Student: The target is the multimeric flavodoxin WrbA from Pseudomonadota.

Target sequence: MTTNMKTLLLVKHSKTGNTQQLCDAFIEGAERVSGVKVRVVEALQGGPEDLMNASALVIATPENFGTMSGAIKHFFDQTYYEVEALQLALPFQLIISAGNDGTGAEKALQRILTGYRYRQIGDTLLVKGEPQDSHLISARELGESMAAALELGII

Starting minibinder sequence: MDKEERIEKLEHLIEVLKKLAKLLKKMGPTEETKRIIRKLLGFIIWRIKDISGEAYEELLKYYKSADYDDLIELIKALIEILEEEKKELEKQ

Predicted structure:
């Protein structure tokens, strides 16, 4: 264990189902990069200390009623004012599982994270319906590439 | 951005791109390699834009469609552009 190892933080709302499949693939990919710590946090269990210790942030959520899950919203409600003054400026990415749209969750998350002054680092991974092999490959490659980016100093 | 800060950012980008070239060669010529490297290049695009318009235009033009050998040449070209800009600033 190194004291200078960067942390890729995944904050998720999922236990089974479509969002969890994407998260599992993401984690598998990220863990192929040995120089980066992958920290996975359930949204209801997360707090400001998770953001303070992170080098990059990934939010994974289903779209519920046109927006993020309540658990993910709760994570933001509990952390914003605690980290606001710290200017963490985390690079972030989104994983969204939706029935037939997902853009409501995407826009809501982007608005919140712009308020944090965090920076999205590419296109959202938005999956409509049940994840197919191509979606799982995309999630795995996102995890590997974000972890590699941290290790290389790209992000 | 002052001169010393710009030189420092150029040096960091050059170092990152050299590491990326080594990773690309280590991973070898597969479709997975191309997708990973293109995504990594995409992650740094806005940093490059703030530092070098020439490198930014070169990156945008090629990185999404380049095959394996062209990705190697693209990264090499980006490094050469940034090295020359650093050299010119150091003369001032």
């Amino acid at each position: 264990m190194t004291t200078n190892m960067k942390t890729l933080l995944l904050v998720k709302h999922s236990k089974t189902g479509n969002t969890q499949q994407l998260c599992d693939a993401f984690i598998e990919g990220a863990e192929r990069v040995s120089g980066v710590k992958v920290r996975v946090v359930e949204a209801l269990q997360g707090g400001p200390e998770d953001l303070m210790n992170a080098s990059a942030l990934v939010i994974a959520t289903p779209e519920n009623f046109g927006t993020m899950s309540g658990a993910i919203k709760h994570f933001f409600d509990q952390t914003y004012y605690e980290v606001e003054a710290l200017q963490l400026a985390l690079p972030f990415q989104l994983i969204i599982s939706a029935g037939n749209d997902g853009t409501g969750a995407e826009k809501a998350l982007q608005r919140i994270l712009t308020g944090y002054r965090y920076r999205q680092i590419g296109d959202t991974l938005l999956v409509k319906g049940e994840p197919q092999d191509s979606h799982l490959i995309s999630a795995r490659e996102l995890g590997e590439s974000m972890a590699a980016a941290l290790e290389l100093g790209i992000i | 951005m002052d001169k010393e800060e710009r030189i420092e950012k150029l040096e960091h980008l050059i170092e990152v791109l050299k590491k990326l070239a080594k990773l690309l060669k280590k991973m070898g010529p597969t479709e997975e390699t191309k997708r990973i490297i293109r995504k990594l290049l995409g992650f740094i695009i806005w940093r490059i834009k703030d530092i070098s318009g020439e490198a930014y235009e070169e990156l945008l033009k090629y990185y999404k469609s380049a095959d394996y050998d062209d990705l190697i040449e693209l990264i090499k070209a980006l490094i050469e552009i940034l090295e020359e800009e650093k050299k010119e600033l150091e003369k001032q």

Tutor: The structures and binding changes we discuss all come from a computational model, and none is measured.

Student: True or false: relative to the starting design, E32R is predicted to favor binding.

Tutor: False; it is predicted to disfavor binding strongly, so the start remains the incumbent. The binder's Glu32, on helix 2, sits near the target's like-charged Glu141 and Glu144. Arginine gains a salt bridge with Glu144 but also approaches the target's own Arg32. This patch carries both charges, so the swap may just trade one repulsion for another, though that hardly explains so large a loss.

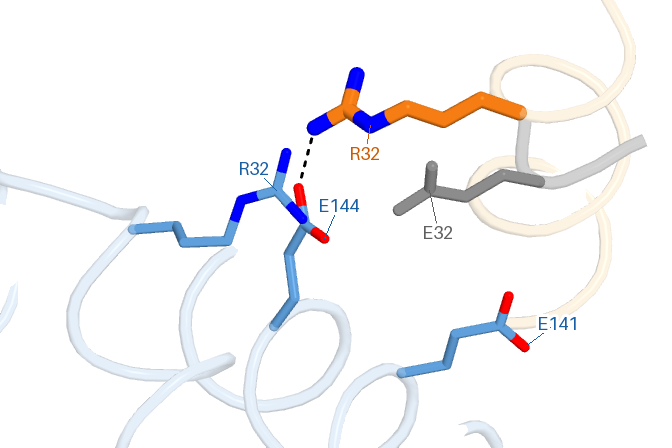
Close-up of E32R near the target's Arg32, Glu141 and Glu144, with the old side chain gray, the new one orange and target residues blue. Each close-up shows one of several predicted models, with close polar atoms joined by dashes; the text follows the consensus of the predictions, so the two can differ.

Student: Does F43M leave the predicted affinity intact?

Tutor: It actually increases it, and this design becomes the incumbent. The binder's Phe43, on helix 2, lies against the target's Ile121, Ser145, Met146, Ala149 and Ile155. Methionine keeps all of these except Ala149. A flexible hydrophobic chain probably settles into this mostly nonpolar site more easily than a rigid ring.

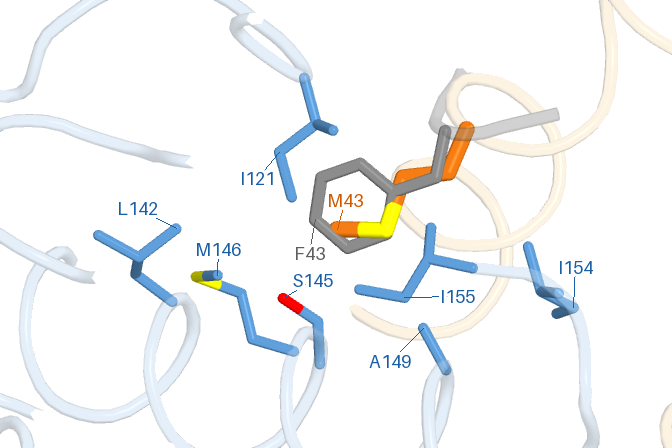
Close-up of F43M with the target's Ile121, Ser145, Met146, Ala149 and Ile155 among the residues drawn.

Student: Should we expect I44V to be a downgrade from the incumbent?

Tutor: Yes, a predicted downgrade, and it is dropped. Both isoleucine and valine at this helix 2 position touch the target's Ile154. Valine is a carbon smaller and may fit less snugly. The binder's His12 gains a hydrogen bond to the backbone of the target's Gly153, apparently without making up the difference.

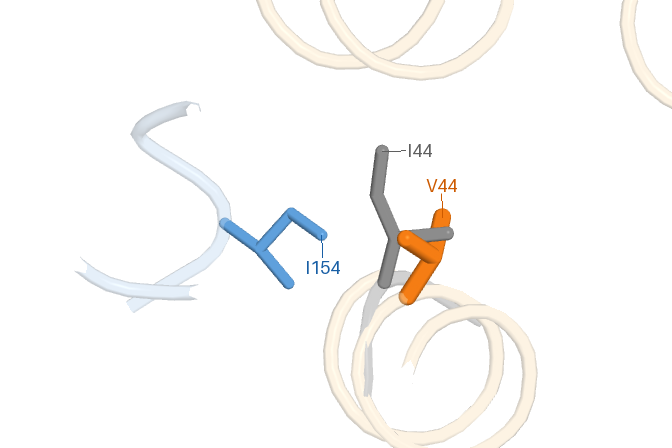
Close-up of I44V beside the target's Ile154.

Student: True or false: H12R would favor binding in the model.

Tutor: False; predicted binding is essentially unaffected, and the incumbent stays. The binder's His12, on helix 1, only grazes the target's Gly153, and arginine finds no lasting partner. In this design there seems to be little to lose there.

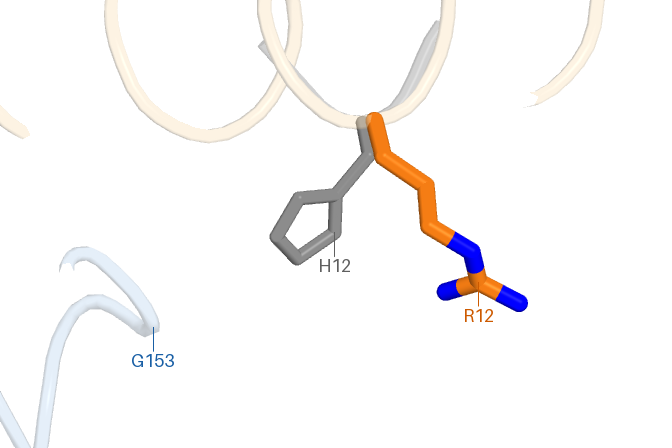
Close-up of H12R near the target's Gly153.

Student: Does computed affinity survive K19P together with R47F?

Tutor: No, it drops sharply, and neither edit is kept. The binder's Lys19, on helix 1, rests against the target's Leu152, while Arg47, on helix 2, hydrogen-bonds to the backbone of the target's Gly153 and Ile154. The variant has no reliably predicted pose, so its contacts cannot be read. Proline within a helix is a natural suspect, since it interrupts backbone hydrogen bonding, but the two edits are not separated.

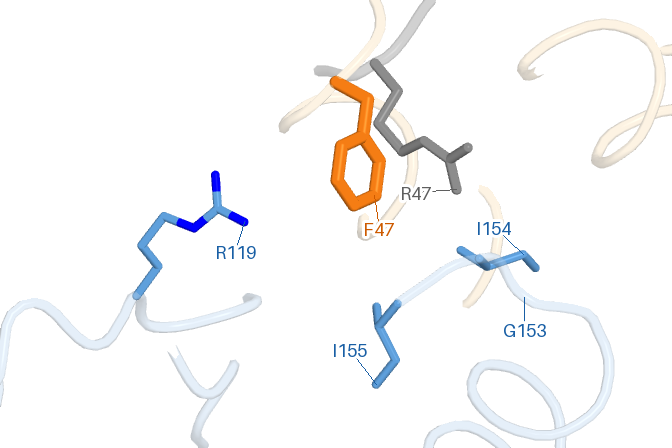
Close-up of R47F with the target's Arg119, Gly153, Ile154 and Ile155.

Student: Is L60M a downgrade, going by the predictions?

Tutor: No, essentially a lateral move, so Leu60 stays. This binder position is on helix 3, and neither side chain makes sustained contact with the target. Exchanging similar hydrophobic residues away from the interface plausibly changes little.

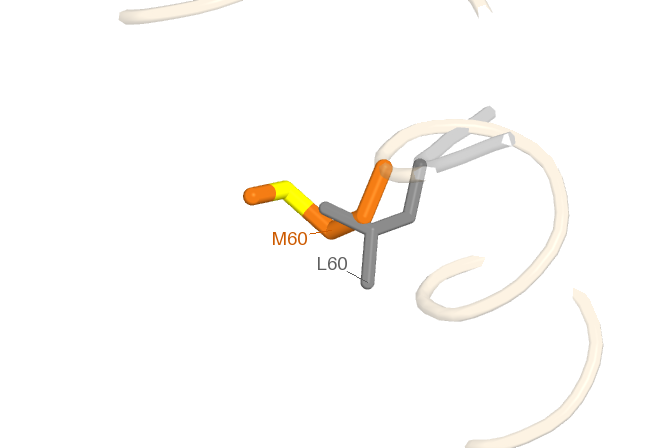
Close-up of L60M, with no target residue near enough to be drawn.

Student: True or false: R47K is expected to improve on the incumbent.

Tutor: False; modelled binding is about the same, and the edit is not adopted. Lysine at binder position 47 makes the same backbone hydrogen bonds to the target's Gly153 and Ile154 as arginine. Both are long, positively charged donors, which probably makes them interchangeable here.

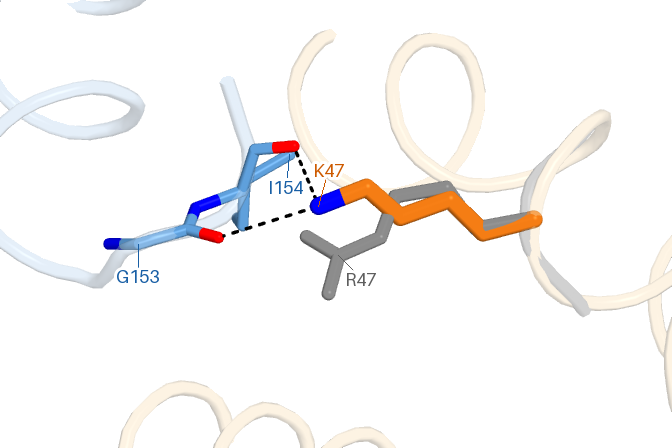
Close-up of R47K beside the target's Gly153 and Ile154.

Student: Do H12R and L13H together leave the modelled affinity intact?

Tutor: No, it falls steeply, and the incumbent holds. Of these helix 1 residues, His12 only brushes the target's Gly153 and Leu13 has no stable target contact; neither replacement gains one. The binder's Arg47 also ends up near the target's like-charged Arg119. Since H12R alone is neutral on this same incumbent, suspicion falls on L13H, alone or in combination. A polar ring in place of leucine may disturb how the binder's helices fit together.

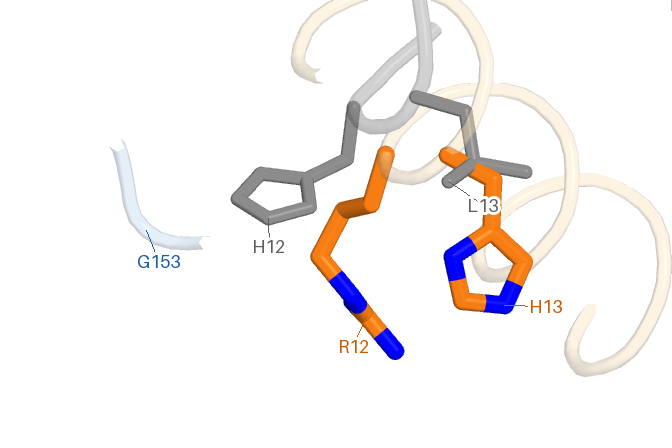
Close-up of H12R and L13H with the target's Gly153.

Student: Should W46F with I48S be considered a predicted downgrade?

Tutor: Yes, a downgrade, and both are discarded. Neither helix 2 position holds a target contact before or after, and the binder's His12 even gains a hydrogen bond to the backbone of the target's Gly153. The contacts don't explain the loss. Less hydrophobic bulk might weaken the binder's own fold.

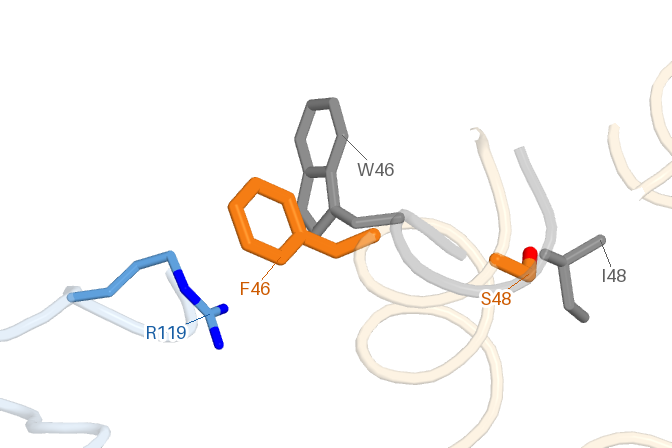
Close-up of W46F and I48S with the target's Arg119.

Student: True or false: P29V with R47V would favor predicted binding.

Tutor: True, and both join Met43 in the new incumbent. Binder position 29 is in a loop and stays clear of the target. At 47, valine gives up arginine's backbone hydrogen bonds and makes nonpolar contact with the target's Ile154. Helix 1 contacts shift too: Lys9 now hydrogen-bonds to the backbone of the target's Gly153 and Ile154, and His12 to that of Leu152, while Lys19 loses touch with Leu152. A smaller residue at 47 may let helix 1 take over binding the target's tail, but neither edit is tested alone, so the credit is shared.

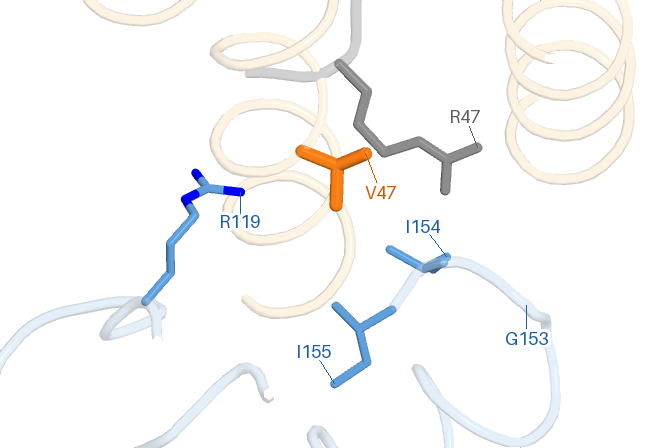
Close-up of R47V with the target's Arg119, Gly153, Ile154 and Ile155.

Student: Does I44L preserve the expected affinity?

Tutor: No, it drops a great deal, so the binder keeps Ile44. Leucine still touches the target's Ile154, but the binder's Lys9 loses its backbone hydrogen bonds, and His12 switches from the target's Leu152 to Gly153. The binder's Val16 and Leu23 gain contacts with Gly153 and Leu152 respectively. Leucine branches differently and may nudge the tail out of position. With valine also losing, this site seems to need both the size and shape of isoleucine.

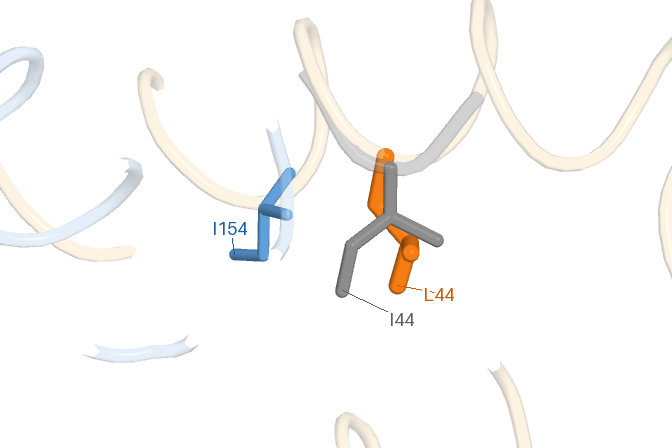
Close-up of I44L beside the target's Ile154.

Student: Would the model count L13H with Y63R as a downgrade?

Tutor: Yes, a large one, and neither is carried forward. In this incumbent the binder's Leu13 touches the target's Ile154, and histidine loses that contact. The hydrogen bonds from Lys9 go too, and His12 again moves from the target's Leu152 to Gly153. Binder position 63, on helix 3, is off the interface with either residue. Both designs containing L13H fare badly, which suggests 13 needs a hydrophobic side chain, though Y63R could contribute.

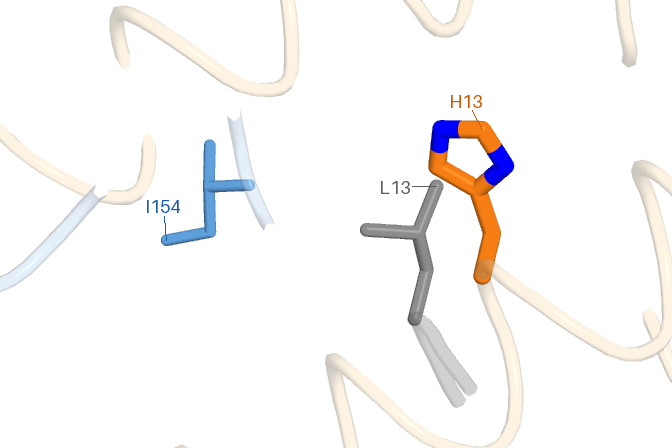
Close-up of L13H near the target's Ile154.

Student: True or false: H12R with Y63R is predicted to favor binding.

Tutor: False; it is predicted to disfavor binding heavily, and the incumbent stands. The binder's His12 now hydrogen-bonds to the backbone of the target's Leu152 and leans on Gly153. Arginine does neither, and the binder also loses Lys9's hydrogen bonds and Leu13's contact with the target's Ile154. H12R may cost more now that histidine has a role. However, Y63R, again away from the target, appears in both this loss and the previous one, so it could be harming the fold.

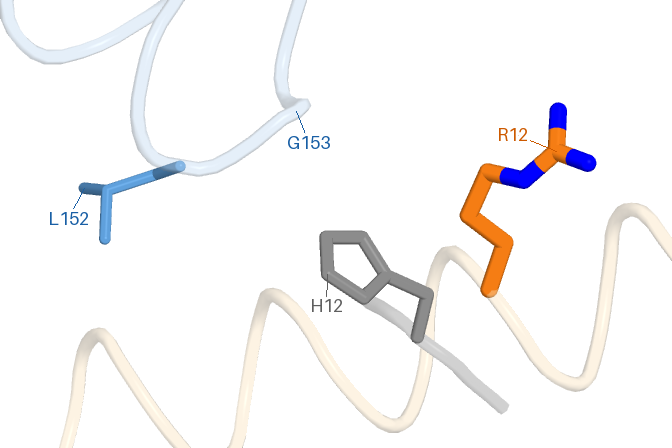
Close-up of H12R with the target's Leu152 and Gly153.

Student: Is computed affinity intact with K19M and E32R?

Tutor: Yes, about unchanged, so the incumbent is retained. The binder's Met19 reaches the target's Leu152, which Lys19 no longer touches, while Val16 loses its contact there. The binder's Glu32 has a salt bridge with the target's Arg32 and sits near Glu144; arginine reverses which of them attracts and which repels. E32R alone is very costly in the starting design, so either methionine compensates or the effect depends on the surrounding design.

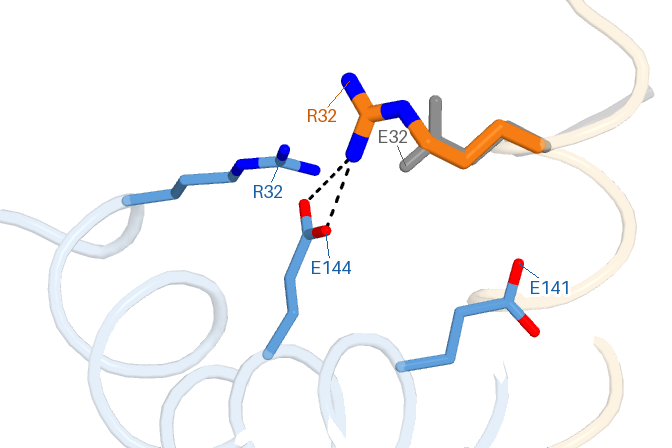
Close-up of E32R with the target's Arg32, Glu141 and Glu144.

Student: Is L23I expected to be a step down from the incumbent?

Tutor: No, the prediction is a sideways step, and Leu23 remains. Neither residue at this helix 1 position engages the target consistently, so a swap between hydrophobic isomers seems to pass unnoticed.

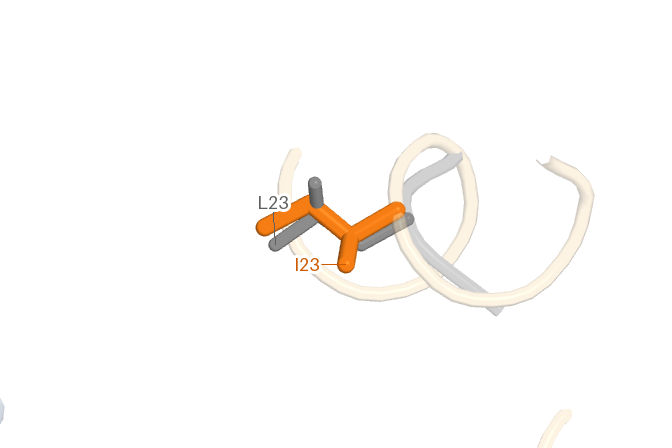
Close-up of L23I, with no target residue within drawing range.

Student: True or false: R35D with I36A would strengthen modelled binding.

Tutor: False; it greatly weakens it, and both are rejected. On helix 2, the binder's Arg35 lies along the target's Glu141 and forms a salt bridge with it, whereas aspartate puts like charges together. The binder's Ile36 covers the target's Glu141, Glu144 and Ser145, but alanine scarcely reaches Ser145, and Leu40 loses its contact with that serine too. Charge reversal and lost packing are both plausible causes, and this round cannot divide the blame.

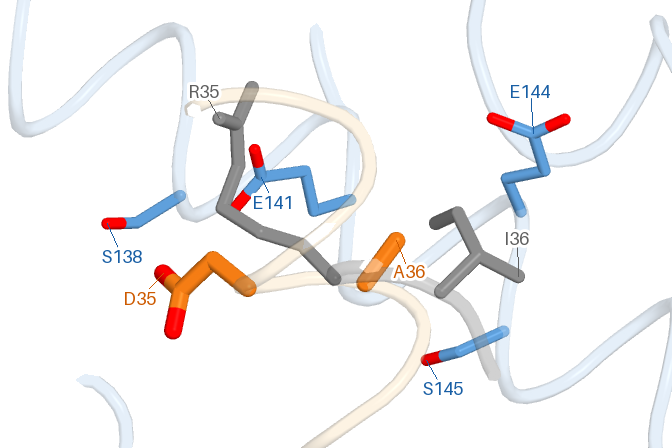
Close-up of R35D and I36A with the target's Ser138, Glu141, Glu144 and Ser145.

Student: Do K9F and L40V leave the predicted affinity intact?

Tutor: Yes, roughly intact, and the incumbent is unchanged. The binder's Phe9 only skims the target's Gly153 and Ile154, without lysine's hydrogen bonds. Leu40, on helix 2, touches the target's Ser145, Ala148, Ala149 and Ile154, while valine retains only Ser145. The binder's His12 also stops leaning on Gly153. These losses don't explain a neutral result, and they warn against treating every contact as essential.

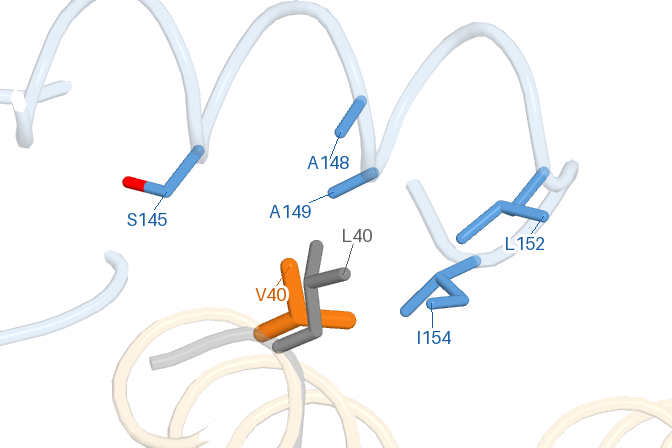
Close-up of L40V with the target's Ser145, Ala148, Ala149, Leu152 and Ile154.

Student: Which design is best overall?

Tutor: The one carrying P29V, F43M and R47V. It is predicted to bind far better than the start, with a confidently modelled interface.

Its sequence is: MDKEERIEKLEHLIEVLKKLAKLLKKMGVTEETKRIIRKLLGMIIWVIKDISGEAYEELLKYYKSADYDDLIELIKALIEILEEEKKELEKQ

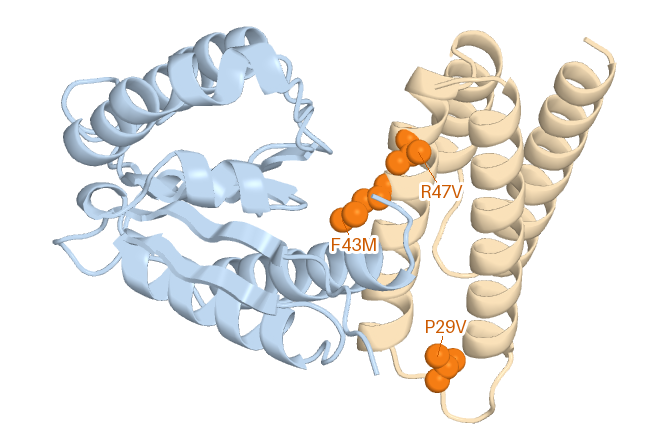
The whole final complex, with the target pale blue, the binder pale orange and side chains that differ from the start as orange spheres.

Student: What does this target want from a binder?

Tutor: The predictions favor a well-fitted hydrophobic surface against the target's last helix and tail. On the binder, that means flexible methionine at 43, facing the target's Ile121, Ser145 and Met146, and isoleucine at 44, facing Ile154. The binder's Leu13, Val16, Leu40 and Val47 also surround Ile154, although Val47 is favored only as tested alongside Val29.

Polar contacts border this surface. The binder's Lys9 and His12 hydrogen-bond to the tail's backbone, though Lys9 and Leu40 can be replaced together at little predicted cost. The binder's Arg35 pairs with the target's Glu141, with bulky Ile36 alongside, and Asp50 pairs with the target's Arg119, while Trp46 touches Ile121.

The predictions disfavor valine or leucine at binder position 44, and arginine at 32 on its own in the starting design. They also disfavor the paired edits that put proline into helix 1, histidine at 13 or arginine at 63, that shrink 46 and 48, or that combine an acid at 35 with alanine at 36. Conservative swaps away from the target, at 23 and 60, offer no predicted gain.